# A helical minibinder against a RelE/StbE family toxin

The surface we are covering belongs to a bacterial addiction module toxin of the RelE/StbE family. It is a hydrophobic patch formed by two helices and a neighboring strand, with charged residues around its rim.

Here is the target: MDSYQISWKASAKKELRKIQPQIIPKIIEVVESLAADPYPNGCKKMAGMSSTYRIRKGKYRIIYSVLKNALIIEIIRVGHRQNIYE

And here is our starting binder, 73 residues long: QPIYTVEEVMGLFEEAYKLLDKLFKDGKISRKTFNQHEATLNESLRRFLGGKLSAFHAKLILNILLDQMREYQ

The binder lays its third helix across the patch, with its second helix alongside. Every complex here is a model, and every outcome is computed rather than measured. We compare each design with the template, meaning the best design so far. Mutations are always on the binder.

## L60M

We begin in helix 3, where L60 rests against target W8, K13 and L16. With methionine there, the design performs about like the template in silico, so we keep leucine. Methionine reaches the same residues, probably because it is similarly sized and hydrophobic.

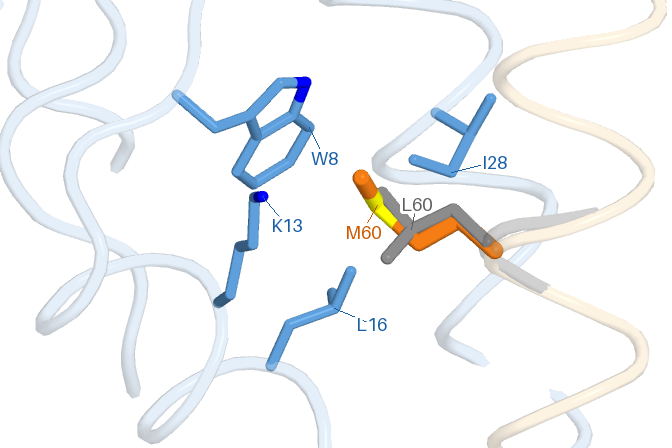
L60M beside target W8, K13, L16 and I28, with the old side chain gray, the new one orange and target residues blue. In every panel, a dashed line is a polar contact in that particular model; the text follows the consensus of the predictions, so the two can differ.

## N63K

N63, on the same helix, makes no lasting target contact. Lysine leaves the prediction essentially unchanged and is not kept. It finds no steady partner either.

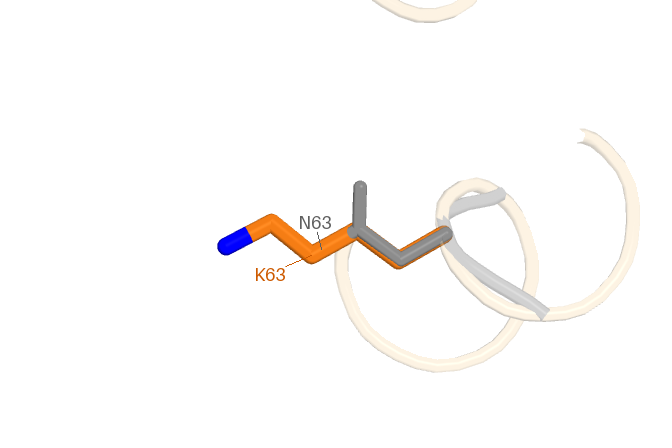
N63K, with no target residue near enough to draw.

## T40M and H57Y

T40 in helix 2 touches target P25. H57 in helix 3 nestles among target I6, W8, I28 and E32, hydrogen bonding to W8 and E32. The double mutant underperforms badly in silico and cannot be placed reliably. Tyrosine may be too long to reproduce histidine's bonds, though T40M could contribute.

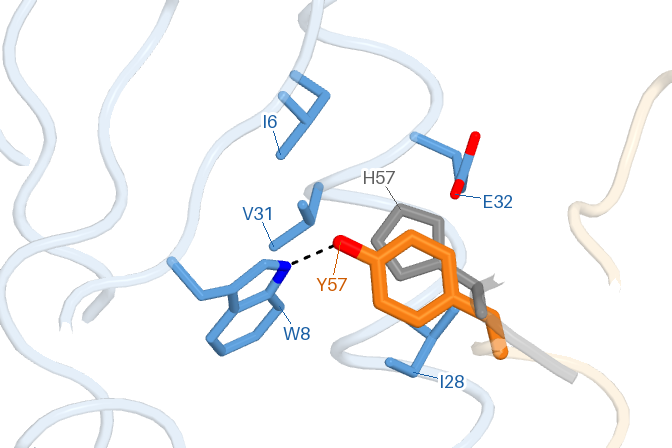
H57Y among target I6, W8, I28, V31 and E32.

## L53K and I64S

Loop residue L53 grazes target I28 and E32, while I64 in helix 3 meets target L16, R17 and I24. In silico, this pair falls far below the template. Its placement is uncertain. Lost hydrophobic contact is plausible, but we cannot separate the two mutations.

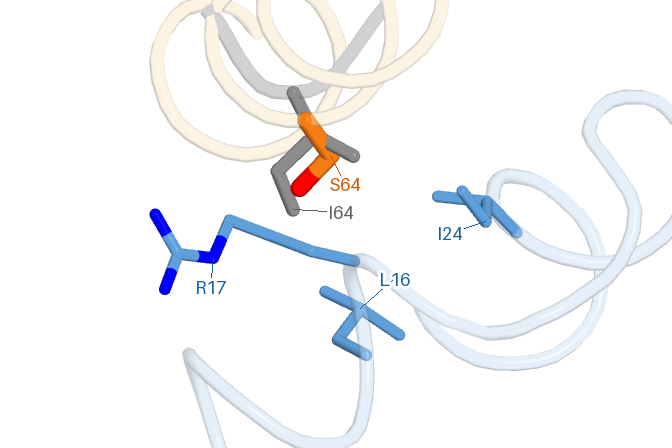
I64S beside target L16, R17 and I24.

## L60Y

Back at L60, we offer target W8, K13 and L16 a tyrosine. The design underperforms by a wide margin in silico. No dependable complex emerges, suggesting that a large, rigid ring fits poorly where flexible methionine is tolerated.

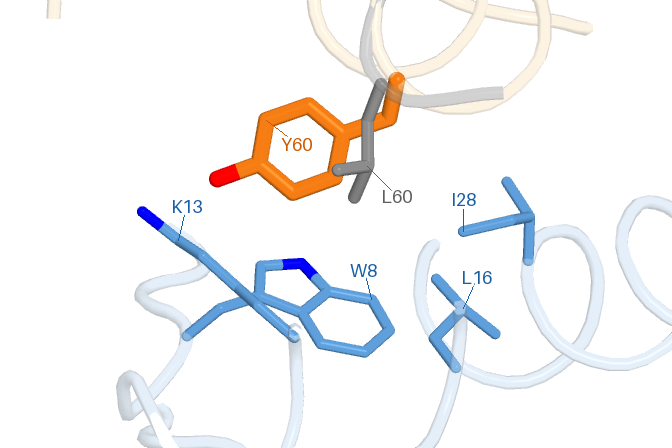
L60Y with target W8, K13, L16 and I28.

## L60Y and L65V

Now that tyrosine comes with a shortening of L65, which touches target P21 from helix 3. Again the design greatly underperforms in silico. The binding mode remains unresolved, and since L60Y alone does that much, we learn little about valine.

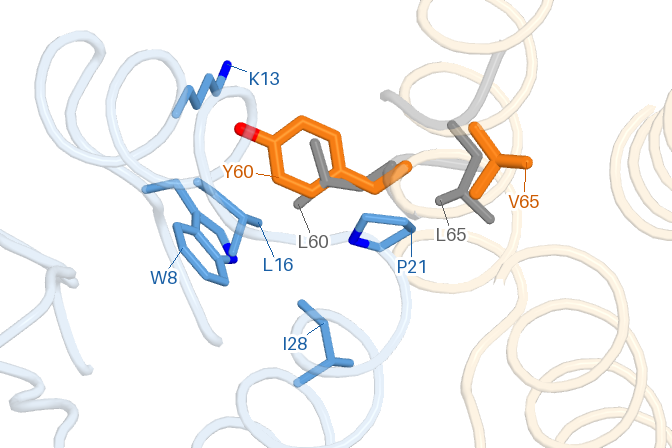
L60Y and L65V with target W8, K13, L16, P21 and I28.

## I64Y

What about tyrosine in place of I64, against target L16, R17 and I24? This design strongly underperforms in silico. The ring keeps those contacts and even adds a hydrogen bond to the backbone of target K13. The contacts don't explain the loss, although crowding might.

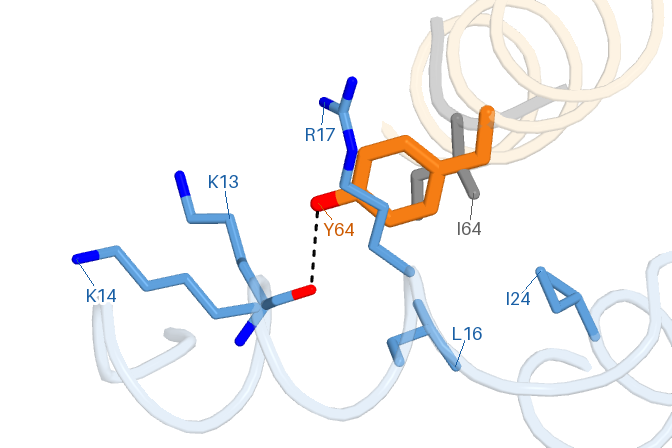
I64Y among target K13, K14, L16, R17 and I24.

## I64T

The same isoleucine, with the same neighbors, now becomes threonine. The design outperforms the template by a wide margin in silico, and we carry it forward.

T64 keeps target L16 and R17 but lets go of I24. Binder T40 now touches target P21 and hydrogen bonds to the backbone of P21 and Q22. Binder E43 is no longer near the like charge of target E29, and binder R47 loses its E29 contact. Perhaps a smaller side chain that retains isoleucine's branching lets both helices settle better. Serine lacks that branch, but we have seen it only alongside L53K.

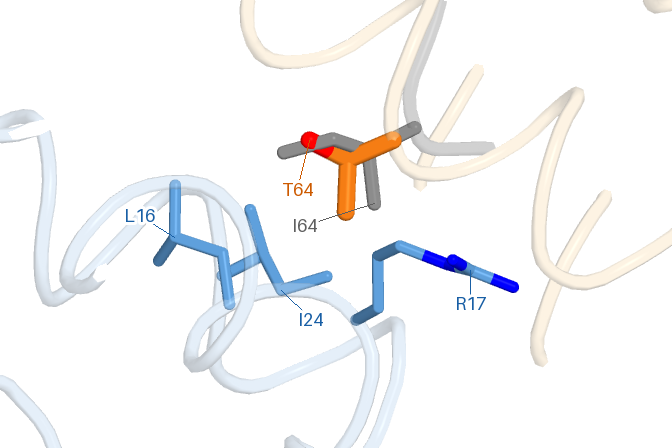
I64T beside target L16, R17 and I24.

## L60K

On this template, lysine replaces the leucine facing target W8, K13 and L16. The design underperforms severely in silico. It has no trustworthy docking position, probably because a positive charge suits neither the hydrophobic patch nor nearby target K13.

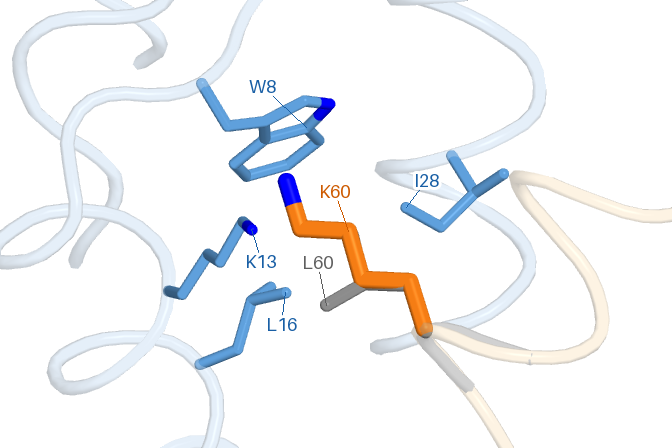
L60K laid onto the earlier design's pose, with target W8, K13, L16 and I28.

## F56R

F56, early in helix 3, leans on target W8. With arginine, computed performance drops sharply. The new residue hydrogen bonds to the backbone of target I6 but leaves W8, apparently a poor trade for aromatic packing.

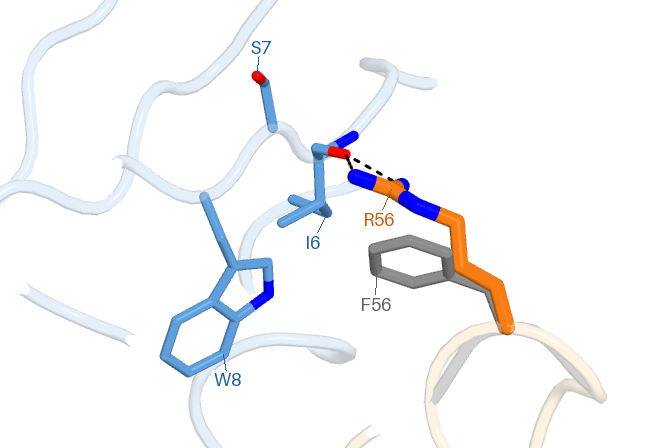
F56R beside target I6, S7 and W8.

## T64D and D67E

T64 touches target L16 and R17, and D67, a helical turn later, also touches that arginine. The pair underperforms heavily in silico, with no clear bound arrangement. Burying aspartate beside target L16 may be costly, though the longer glutamate could matter too.

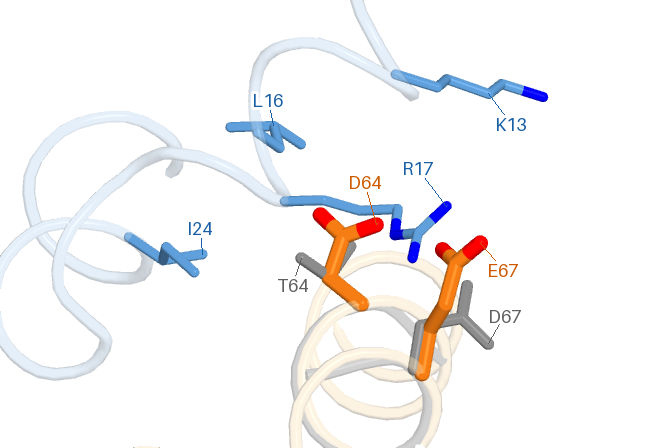
T64D and D67E laid onto the earlier design's pose, with target K13, L16, R17 and I24.

## Q68T

Q68, late in helix 3, touches target R17 and hydrogen bonds to the backbone of R17 and I19. Threonine underperforms in silico. It still touches R17, but both bonds vanish, as does binder D67's packing there. It is probably too short to reach the backbone.

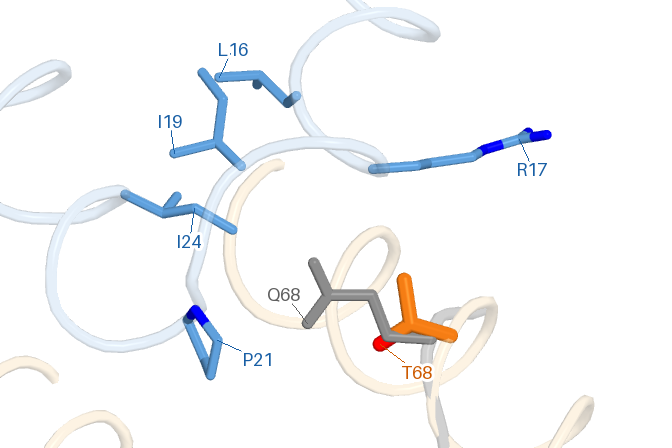
Q68T with target L16, R17, I19, P21 and I24.

## L60V and D67P

Here we shorten L60, against target W8, K13 and L16, and put proline at D67, beside target R17. The design falls far short in silico. Valine only brushes target L16 and I28, proline still meets R17, and binder T40 loses its hold on target P21 and Q22. Either an underfilled pocket or a proline-distorted helix could be responsible.

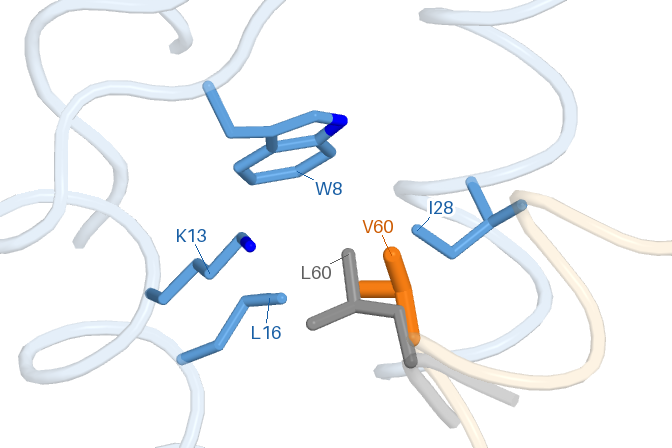
L60V with target W8, K13, L16 and I28.

## K59V

K59 sits in helix 3 without a steady target partner. The valine design outperforms in silico and becomes the template. Valine has no such partner either, so contacts don't explain the gain.

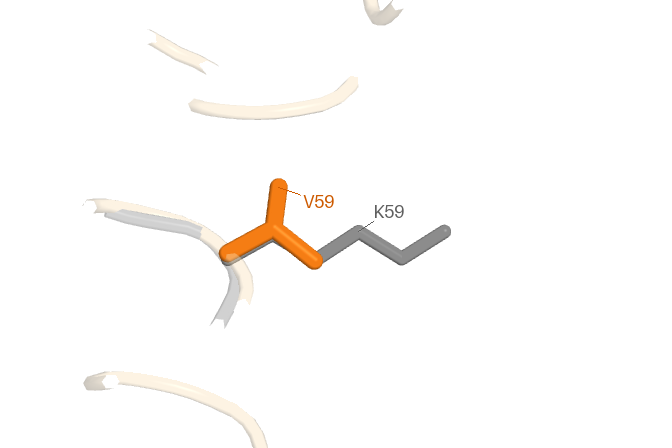
K59V, with no target residue in drawing range.

## E14D and L49K

Neither E14 in helix 1 nor L49 in helix 2 consistently reaches the target. Together, these mutations outperform the template in silico, and we keep both. The new residues also lack steady contacts, leaving the cause, and each mutation's share, unknown.

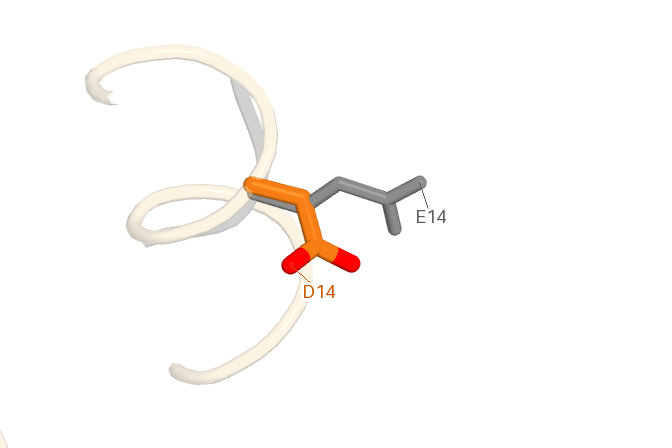
E14D, with no target residue close enough to show.

## S44F

S44 in helix 2 just skims target P25. With phenylalanine, the design underperforms in silico. The ring reaches target I24, P25 and I28, and binder R47 gains packing and a backbone hydrogen bond at target P25. However, binder I61 loses target I24 and P25, and binder T40 loses its bond to target Q22. The ring seems to displace useful contacts.

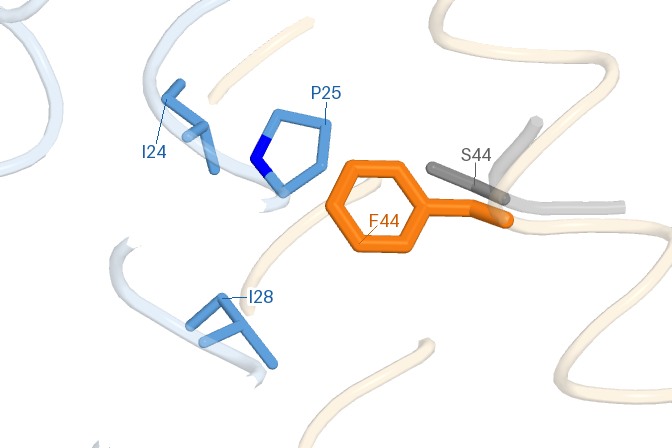
S44F beside target I24, P25 and I28.

## H57E

We return to H57, hydrogen bonded to target W8 and E32 and touching I6 and I28. Glutamate greatly underperforms in silico. It contacts only target E32, and the two acids probably repel. Binder S54 loses its hydrogen bonds to E32, and binder T40 its bond to target P21. New packing by binder T40, F56 and L60 evidently cannot compensate.

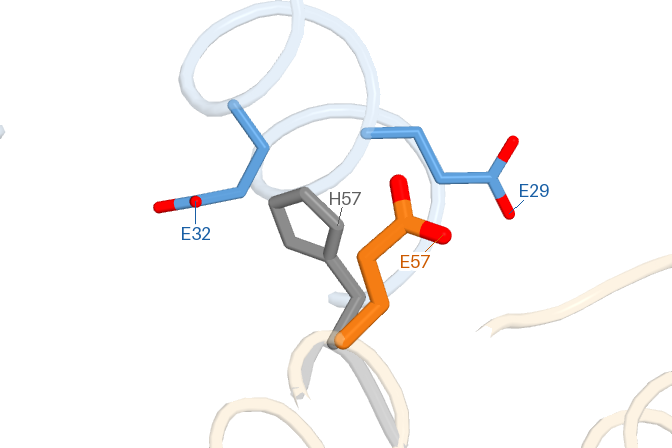
H57E with target E29 and E32, the old binder laid onto the new pose.

## L60F

Phenylalanine now takes leucine's place against target W8, K13 and L16. In silico, the design lands far behind the template. The ring keeps those neighbors and adds target I28, but binder F56 loses W8. As with tyrosine, bulk is the likely problem.

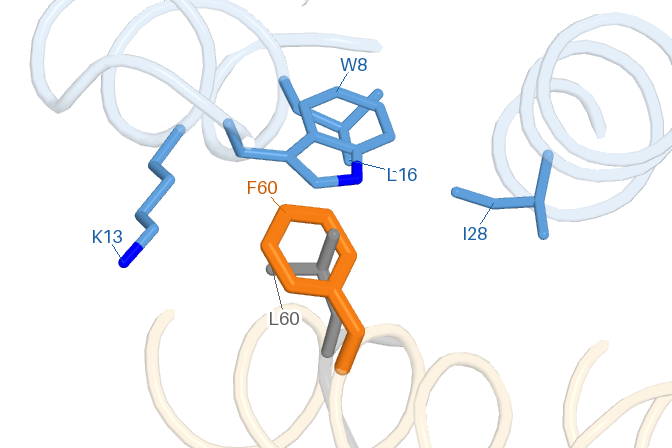
L60F with target W8, K13, L16 and I28.

## Q36Y and L53H

Q36 in helix 2 lightly touches target P21 and Q22, as loop residue L53 does target I28 and E32. The pair strongly underperforms in silico. Tyrosine settles against target Q22, while histidine meets target P25 and I28 and hydrogen bonds to P25's backbone. These added contacts leave the loss unexplained.

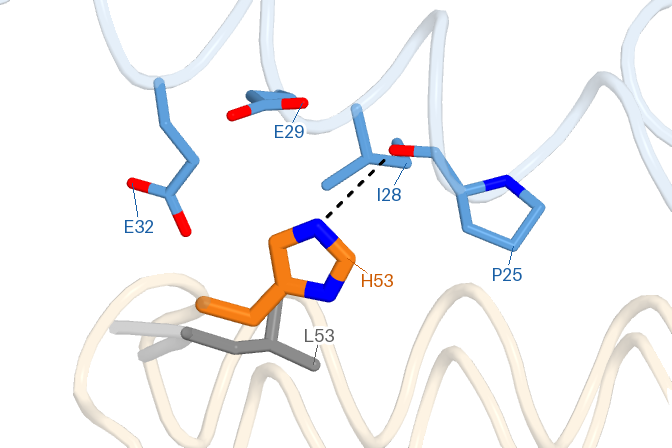
L53H with target P25, I28, E29 and E32.

## What this target wants

Our best design combines E14D, L49K, K59V and I64T. It far outperforms the start in silico, and its interface is modeled with confidence.

Its sequence is: QPIYTVEEVMGLFDEAYKLLDKLFKDGKISRKTFNQHEATLNESLRRFKGGKLSAFHAVLILNTLLDQMREYQ

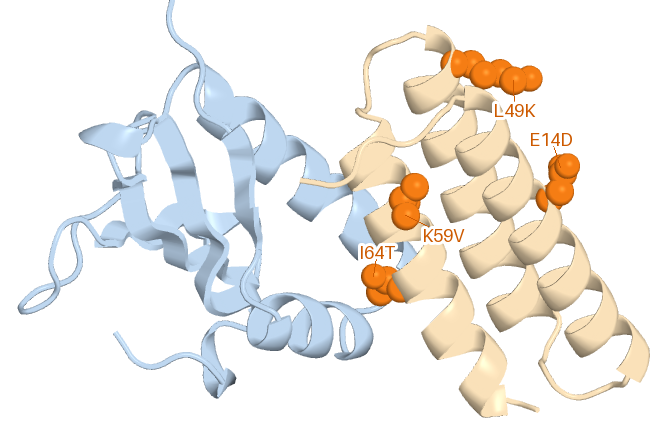
The final complex, with the target pale blue, the binder pale orange and side chains that differ from the start as orange spheres.

The predictions favor a closely fitted helix 3. That means aromatic F56 against target W8, H57 bridging target W8 and E32, and leucine or methionine at binder position 60. Binder I61 covers target I24, P25 and I28, and binder L65 covers target P21. At binder position 64, small, branched threonine gives the largest predicted gain.

Around this core, the models favor polar side chains with the right reach. Binder T40 and Q68 hydrogen bond to the target's backbone, binder R47 and S54 hold target E32, and binder D67 forms a salt bridge with target R17.

They disfavor rings at binder positions 44, 60 and 64, the charged replacements tried at 56, 57 and 60, and shortening Q68 to threonine. Above all, they favor preserving this network over adding contacts that disturb it.